The target is the DUF2288 domain-containing protein from Thiopseudomonas alkaliphila.

Target sequence: MTQDVSTLYAQILGETAQISWQELEKFFAQGVLFSVDPALDLVAVAESIADDNKKQVSALMQQKKLYRLTDEEALNYQSNNQTLWAIVLSPWILVQNRSATPQ

Starting nanobody binder, numbered sequentially along its chain: DVQLVESGGGLVQAGGSLRLSCAASGFTVQASAMYWGRQAPGKGREWVSDIGNIIGPNYYASSVKGRFTISRDNAKNTLYLQMNNLKPEDTALYYCVKEMVLRGGLEYVWGQGTQVTVSS

In silico complex, binder last:
Amino acid sequence: MTQDVSTLYAQILGETAQISWQELEKFFAQGVLFSVDPALDLVAVAESIADDNKKQVSALMQQKKLYRLTDEEALNYQSNNQTLWAIVLSPWILVQNRSATPQ
Amino acid sequence: DVQLVESGGGLVQAGGSLRLSCAASGFTVQASAMYWGRQAPGKGREWVSDIGNIIGPNYYASSVKGRFTISRDNAKNTLYLQMNNLKPEDTALYYCVKEMVLRGGLEYVWGQGTQVTVSS
């Protein structure tokens, strides 16, 4: 029997990575990108979706902390050659702009 | 190791049904971006169905909508495709796919597939 880790957070964290806007742009055109508020734990948001936590997810969407990526964001990311943190949760890709520390 | 093993294919008469399974190991289907695809002989790969979640429904290619149902069983770590009212044009190698984000882009893990052959 394979030991399936019931720890969704750990699996999601291991599948979270940075990806360039250049590679994400086609998915924006398809309407499958969702932005996650930079103050939130991207992995925890993804876990709430995977756990079917309807109350939590609905609250985040109503508060505009989880929302479909906007045209304004897309233009900004294109202009800046932005790199975003991303998680794929079919059919969606959740993205988060974690600002780089000024240097 | 991430592995996907499809099963449940076979020879069936038109109008019949089959249930395909995709047993996953090395990751949990609950937190994964997964879908079914198929490839008919001499044709390119065709997307069939995406498994959804609470922010989106299951999706189906128009050619199978109403006849195929995608599902998963998190306790068995398995993705399913229930295929009803099968037609000869459904004949194909059926495979499940896991998507993930890795450094440098999206990556895909494929199963080897299970053959479905629908006779008229």

Every structure and every change in binding described here is a computed prediction, not a measurement.

Problem: If a candidate with T28L in CDR1 and V101I in CDR3 were made, would it lose grip on the target?

Solution: No, its grip is predicted to tighten. Leu28 gives up a backbone hydrogen bond to target Gln11 but packs more widely, adding target Thr7 and Leu8. Ile101 brings an extra carbon to the patch valine occupies: target Ala17, Ile19, Ala86 and Val88. Either could contribute. This candidate replaces the start as the reference, the design on which the next candidate is built and against which it is judged.

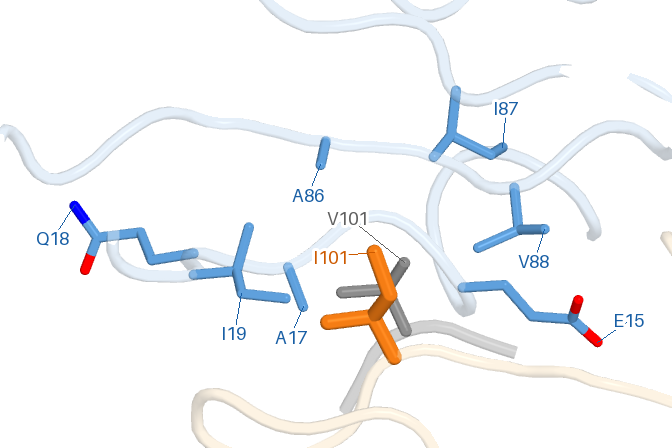
V101I near target Ala17, Ile19, Ala86 and Val88, with the old side chain gray, the new one orange and target residues blue. Here and below, any dashes link polar atoms that lie close in one sampled model; a bond that most other predictions lack is treated as absent in the text.

Problem: Is the candidate with A33S and I55L predicted to bind more strongly?

Solution: No, it appears comparable, and the reference stands. Ser33, still small, lies against target Val88, Leu89 and Ser90 as alanine does. In CDR2, Leu55 keeps isoleucine's hydrophobic partners, target Phe34, Ile49 and Trp92.

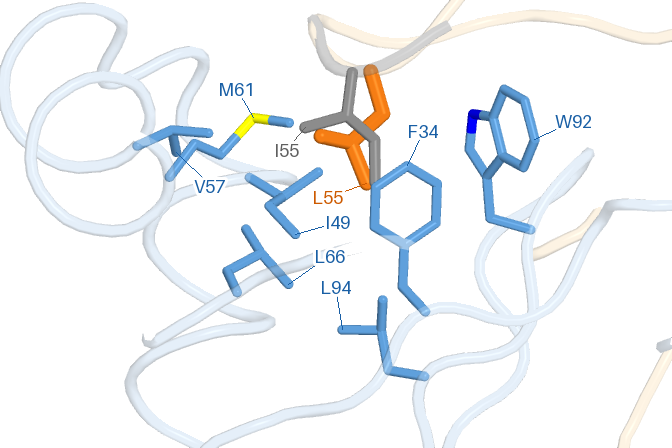
I55L among target Phe34, Ile49 and Trp92.

Problem: F27M with I51L: keep or toss, binding-wise?

Solution: Either. Predicted binding is about the same, so the reference stays. Both positions only graze the target before and after, binder residue 27 near target Gln11 and binder residue 51 near target Ser90 and Pro91. Elsewhere, a new salt bridge from binder Arg72 to target Asp52 brings no evident net gain.

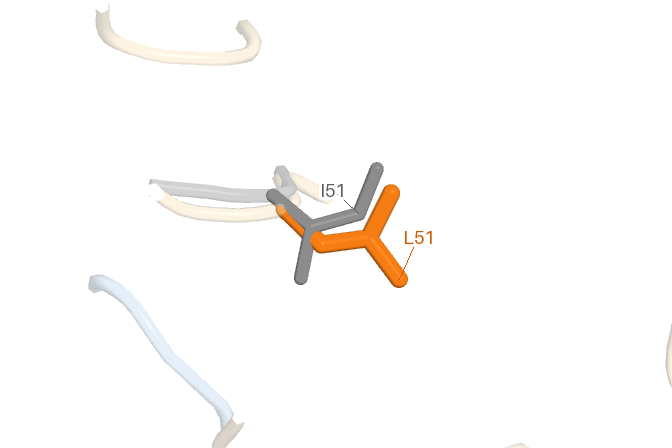
I51L, with no target residue close enough to be drawn.

Problem: True or false: N53I with Y59F, both in CDR2, would boost affinity.

Solution: False; predicted affinity goes down, and the candidate has no reliable bound arrangement. In the reference, binder Asn53 hydrogen-bonds to the backbone of target Leu89 and Ser90, which an isoleucine side chain cannot do. That is a plausible cause, though binder Tyr59, beside target Pro91, also loses its hydroxyl.

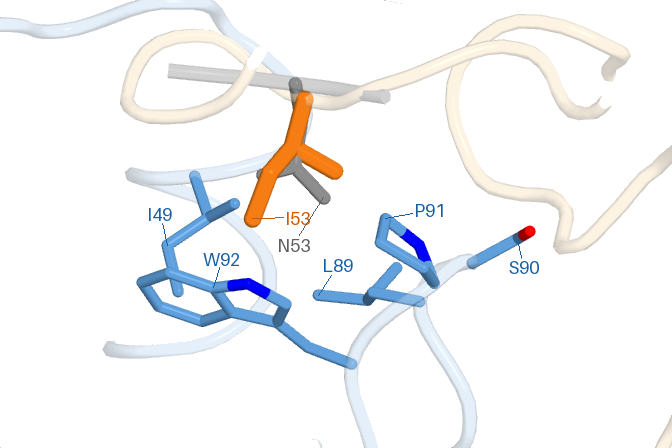
N53I near target Ile49, Leu89 and Ser90.

Problem: Evaluate E99L in CDR3: better binder, worse binder, or equivalent?

Solution: A far better binder, by prediction. Binder Glu99 only brushes target Val88, whereas Leu99 nestles against target Phe27 and Val88. Burying a charge beside nonpolar groups is costly, so leucine probably removes a penalty while adding hydrophobic contact. E99L joins the reference.

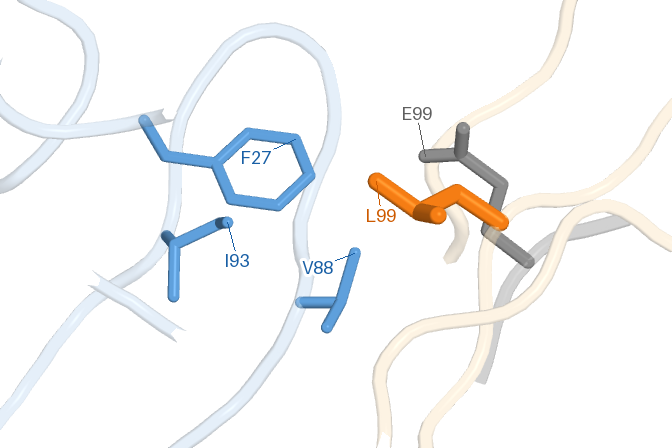
E99L with target Phe27, Val88 and Ile93.

Problem: Does L28M with A33I help or hurt?

Solution: It hurts predicted binding badly. The candidate cannot be placed on the target with confidence, so its contacts are unknown. In the reference, binder Ala33 sits against target Ser90, where a branched side chain may not fit, but Met28 could share the blame.

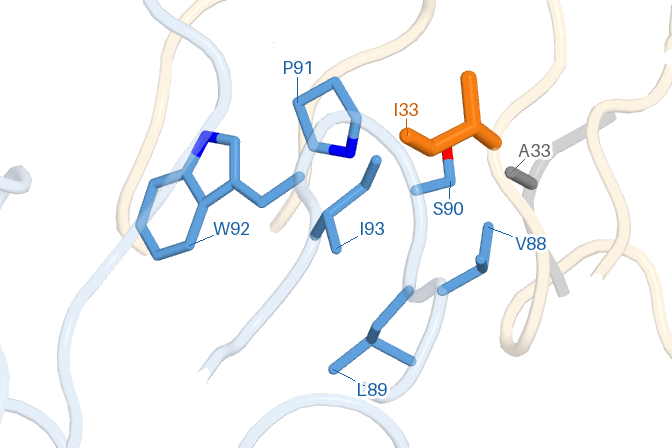
A33I beside target Val88, Leu89, Ser90 and Pro91.

Problem: Would a candidate with G26D and S32V in CDR1 lose grip?

Solution: Yes, its modelled grip loosens greatly. Asp26 just reaches target Gln11, where glycine makes no steady contact. Binder Ser32 skims target Val88 through Ser90, while Val32 presses a nonpolar group against the target's charged Glu15. Binder Gln30 also loses its hydrogen bond to target Asp51, and binder Leu99 leaves target Phe27, suggesting that one or both changes disturb the wider fit.

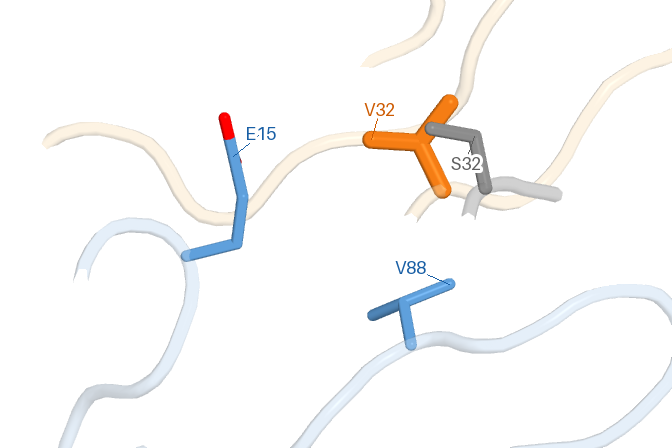
S32V with target Glu15 and Val88.

Problem: Is the A33L candidate predicted to bind more strongly?

Solution: No, it appears to bind more weakly. Leu33 spreads from target Ser90 onto Val88, Leu89 and Pro91, yet more contact does not mean a better fit. With serine tolerated and isoleucine part of a losing pair, this position seems to have room only for a small residue.

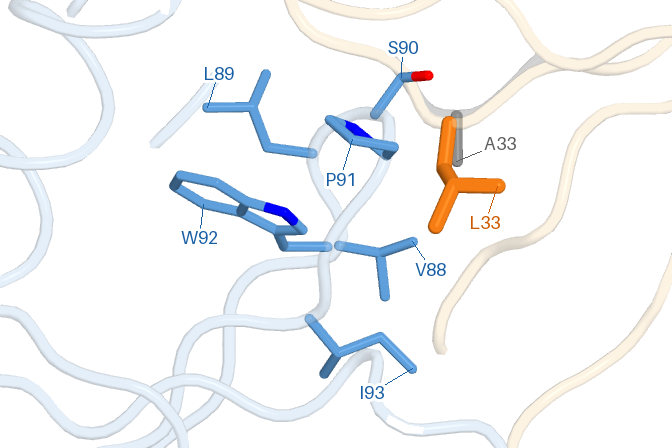
A33L alongside target Val88, Leu89, Ser90 and Pro91.

Problem: F27I with L106K: keep or toss?

Solution: Toss; predicted binding worsens sharply, and no dependable complex emerges. In the reference, Leu106 of CDR3 covers target Ile19, Phe27 and Ile93, an oily patch likely to disfavor charged lysine. The binder's own Phe27 hardly meets the target, but its replacement may matter too.

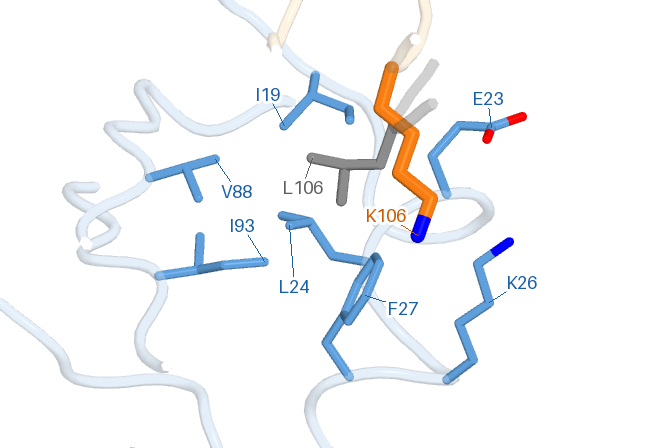
L106K near target Ile19, Glu23, Phe27 and Ile93.

Problem: True or false: G105R in CDR3 would boost affinity.

Solution: True, computed affinity goes up. Binder Gly105 scarcely reaches target Ile19 and Glu23. The long, positive Arg105 lies along that glutamate and forms a salt bridge with it, the likely source of the gain. The backbone of binder Leu106 also picks up a hydrogen bond there. G105R enters the reference.

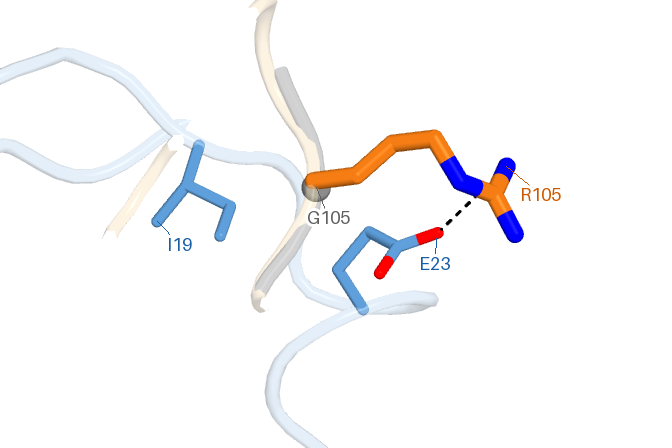
G105R with target Ile19 and Glu23.

Problem: Evaluate A31Y with I54Y: better, worse, or equivalent?

Solution: A far worse binder, as modelled. Tyr31 leaves alanine's partner, target Ile12, for target Leu8 and Ala50. Tyr54 hydrogen-bonds to the backbone of target Ile49 but loses isoleucine's contacts with target Asn53 and Lys54. Binder Ile51 also loses a backbone hydrogen bond to target Ser90, so either bulky ring may be displacing the loops.

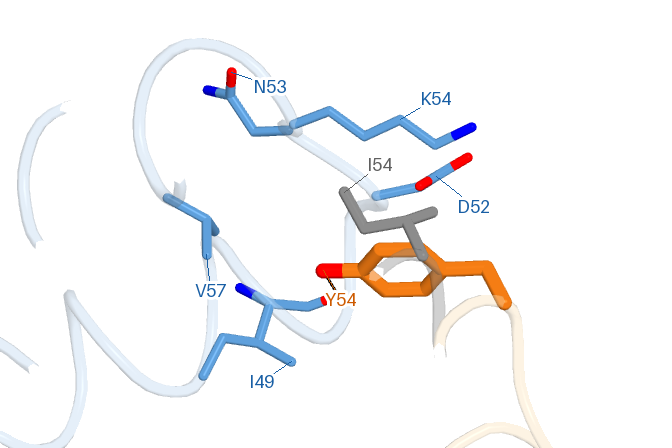
I54Y near target Ile49, Asp52, Asn53 and Lys54.

Problem: Does Q30V in CDR1 help or hurt?

Solution: It is predicted to hurt. Binder Gln30 rests on target Leu8 and Ala50, hydrogen-bonding to the latter's backbone and to target Asp51. Short, nonpolar valine makes neither bond and only glancing contact, which probably explains the loss.

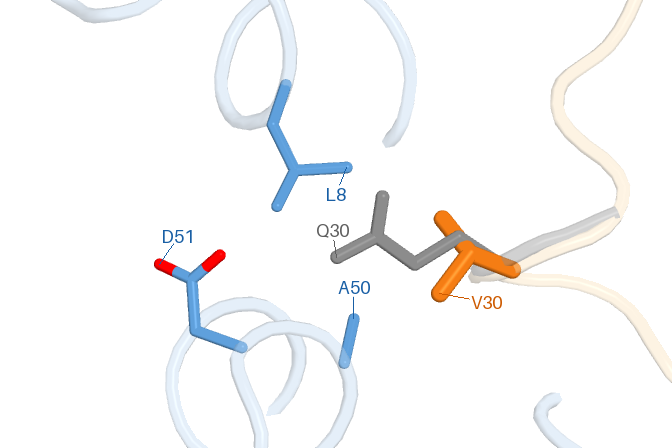
Q30V with target Leu8, Ala50 and Asp51.

Problem: Would a candidate with L28T and I55L lose grip?

Solution: No, its expected grip stays about the same, and the reference is unchanged. Thr28 keeps target Gln11 but drops Leu8, while Leu55 adds target Ile49 and Met61 to Trp92. The effects may be small, or they may cancel.

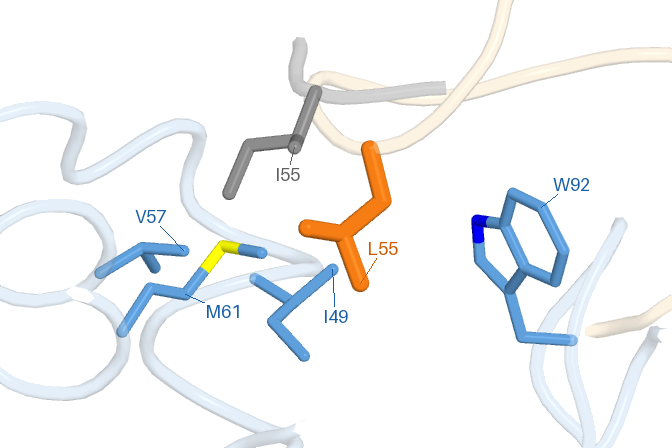
I55L among target Ile49, Val57, Met61 and Trp92.

Problem: Is the candidate with I54F and G56A in CDR2 predicted to bind more strongly?

Solution: Yes, it appears to. Phe54 keeps target Asp52 and Lys54 and trades target Asn53 for the hydrophobic Ile49 and Val57. Ala56 sets a methyl group against target Pro91 and Trp92, where glycine merely grazes the proline. Both plausibly bury more nonpolar surface, and the reference takes them together, with neither singled out.

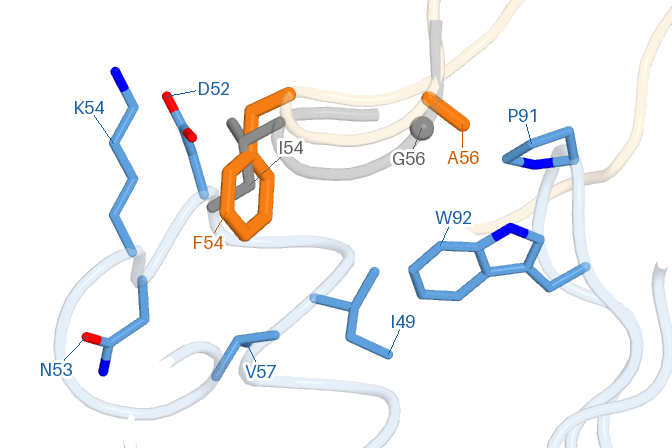
I54F and G56A with target Ile49, Val57, Pro91 and Trp92.

Problem: A31I with M34Y: keep or toss?

Solution: Toss; modelled binding worsens. Ile31 extends beyond target Ile12 to Gln11, Glu15 and Leu89, while Tyr34, like methionine, hardly meets target Ser90. Binder Asn53 loses its hydrogen bond to that serine's backbone, perhaps because the added bulk shifts the fit.

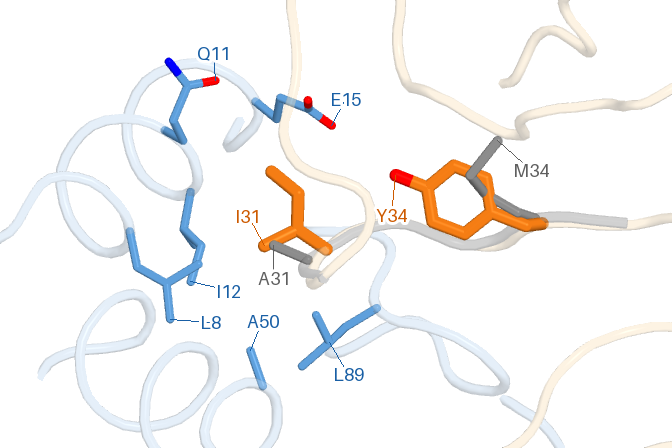
A31I and M34Y with target Gln11, Ile12, Glu15 and Leu89.

Problem: True or false: F54H with G104A would boost affinity.

Solution: False; predicted affinity stays level, and the reference holds. His54 loses contact with target Val57 but hydrogen-bonds to target Asp52, possibly an even trade. Ala104, like glycine, only skims target Gln18, Ile19 and Glu23.

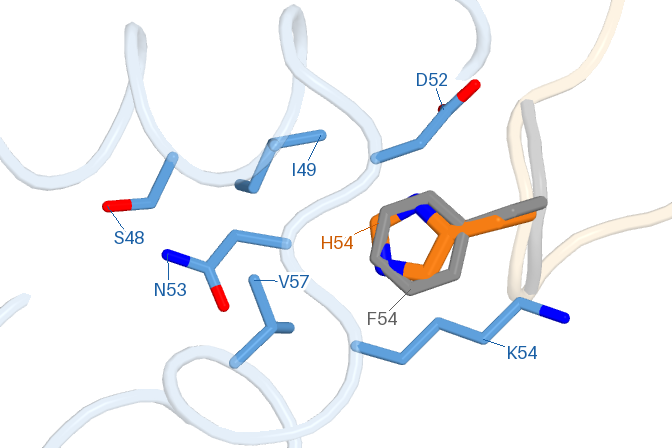
F54H near target Ile49, Asp52, Lys54 and Val57.

Problem: Evaluate L28P with N53T: better, worse, or equivalent?

Solution: A worse binder, by prediction. Pro28 retains target Leu8 and Gln11, but Thr53 loses asparagine's hydrogen bond to the backbone of target Ser90 and its packing against target Pro91. Those losses are suggestive, although proline could also strain CDR1.

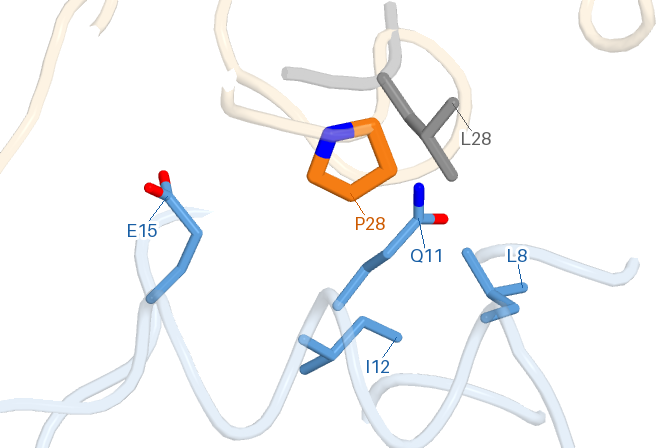
L28P beside target Leu8, Gln11 and Ile12.

The best design overall carries T28L, I54F, G56A, E99L, V101I and G105R. It is predicted to bind far better than the start, with a confidently modelled interface.

Final sequence: DVQLVESGGGLVQAGGSLRLSCAASGFLVQASAMYWGRQAPGKGREWVSDIGNFIAPNYYASSVKGRFTISRDNAKNTLYLQMNNLKPEDTALYYCVKLMILRGRLEYVWGQGTQVTVSS

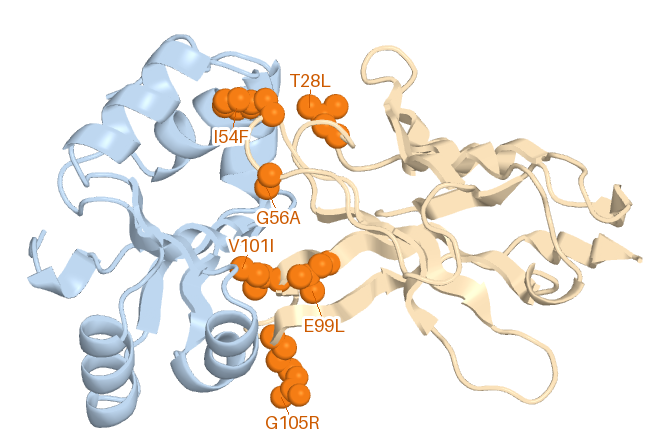
The whole final complex, with the target pale blue, the binder pale orange and the side chains that differ from the start as orange spheres.

What does this target want from a binder? In CDR3, the predictions favor hydrophobic Leu99, Ile101 and Leu106 over the patch formed by target Ile19, Phe27, Val88 and Ile93. Positive charges suit its rim, where binder Lys98 pairs with target Glu15 and binder Arg105 with target Glu23.

In CDR2, they favor phenylalanine or histidine at position 54 against target Ile49, with isoleucine or leucine at 55 and alanine at 56 beside target Trp92. They also favor keeping the binder's Gln30 and Asn53, whose amides hydrogen-bond to the target's backbone.

They disfavor glutamate at binder position 99, valine at 30 and bulk at 33. Less certainly, since these come from paired changes, they argue against larger residues at 31 and 32, a charge at 106 and the loss of asparagine at 53.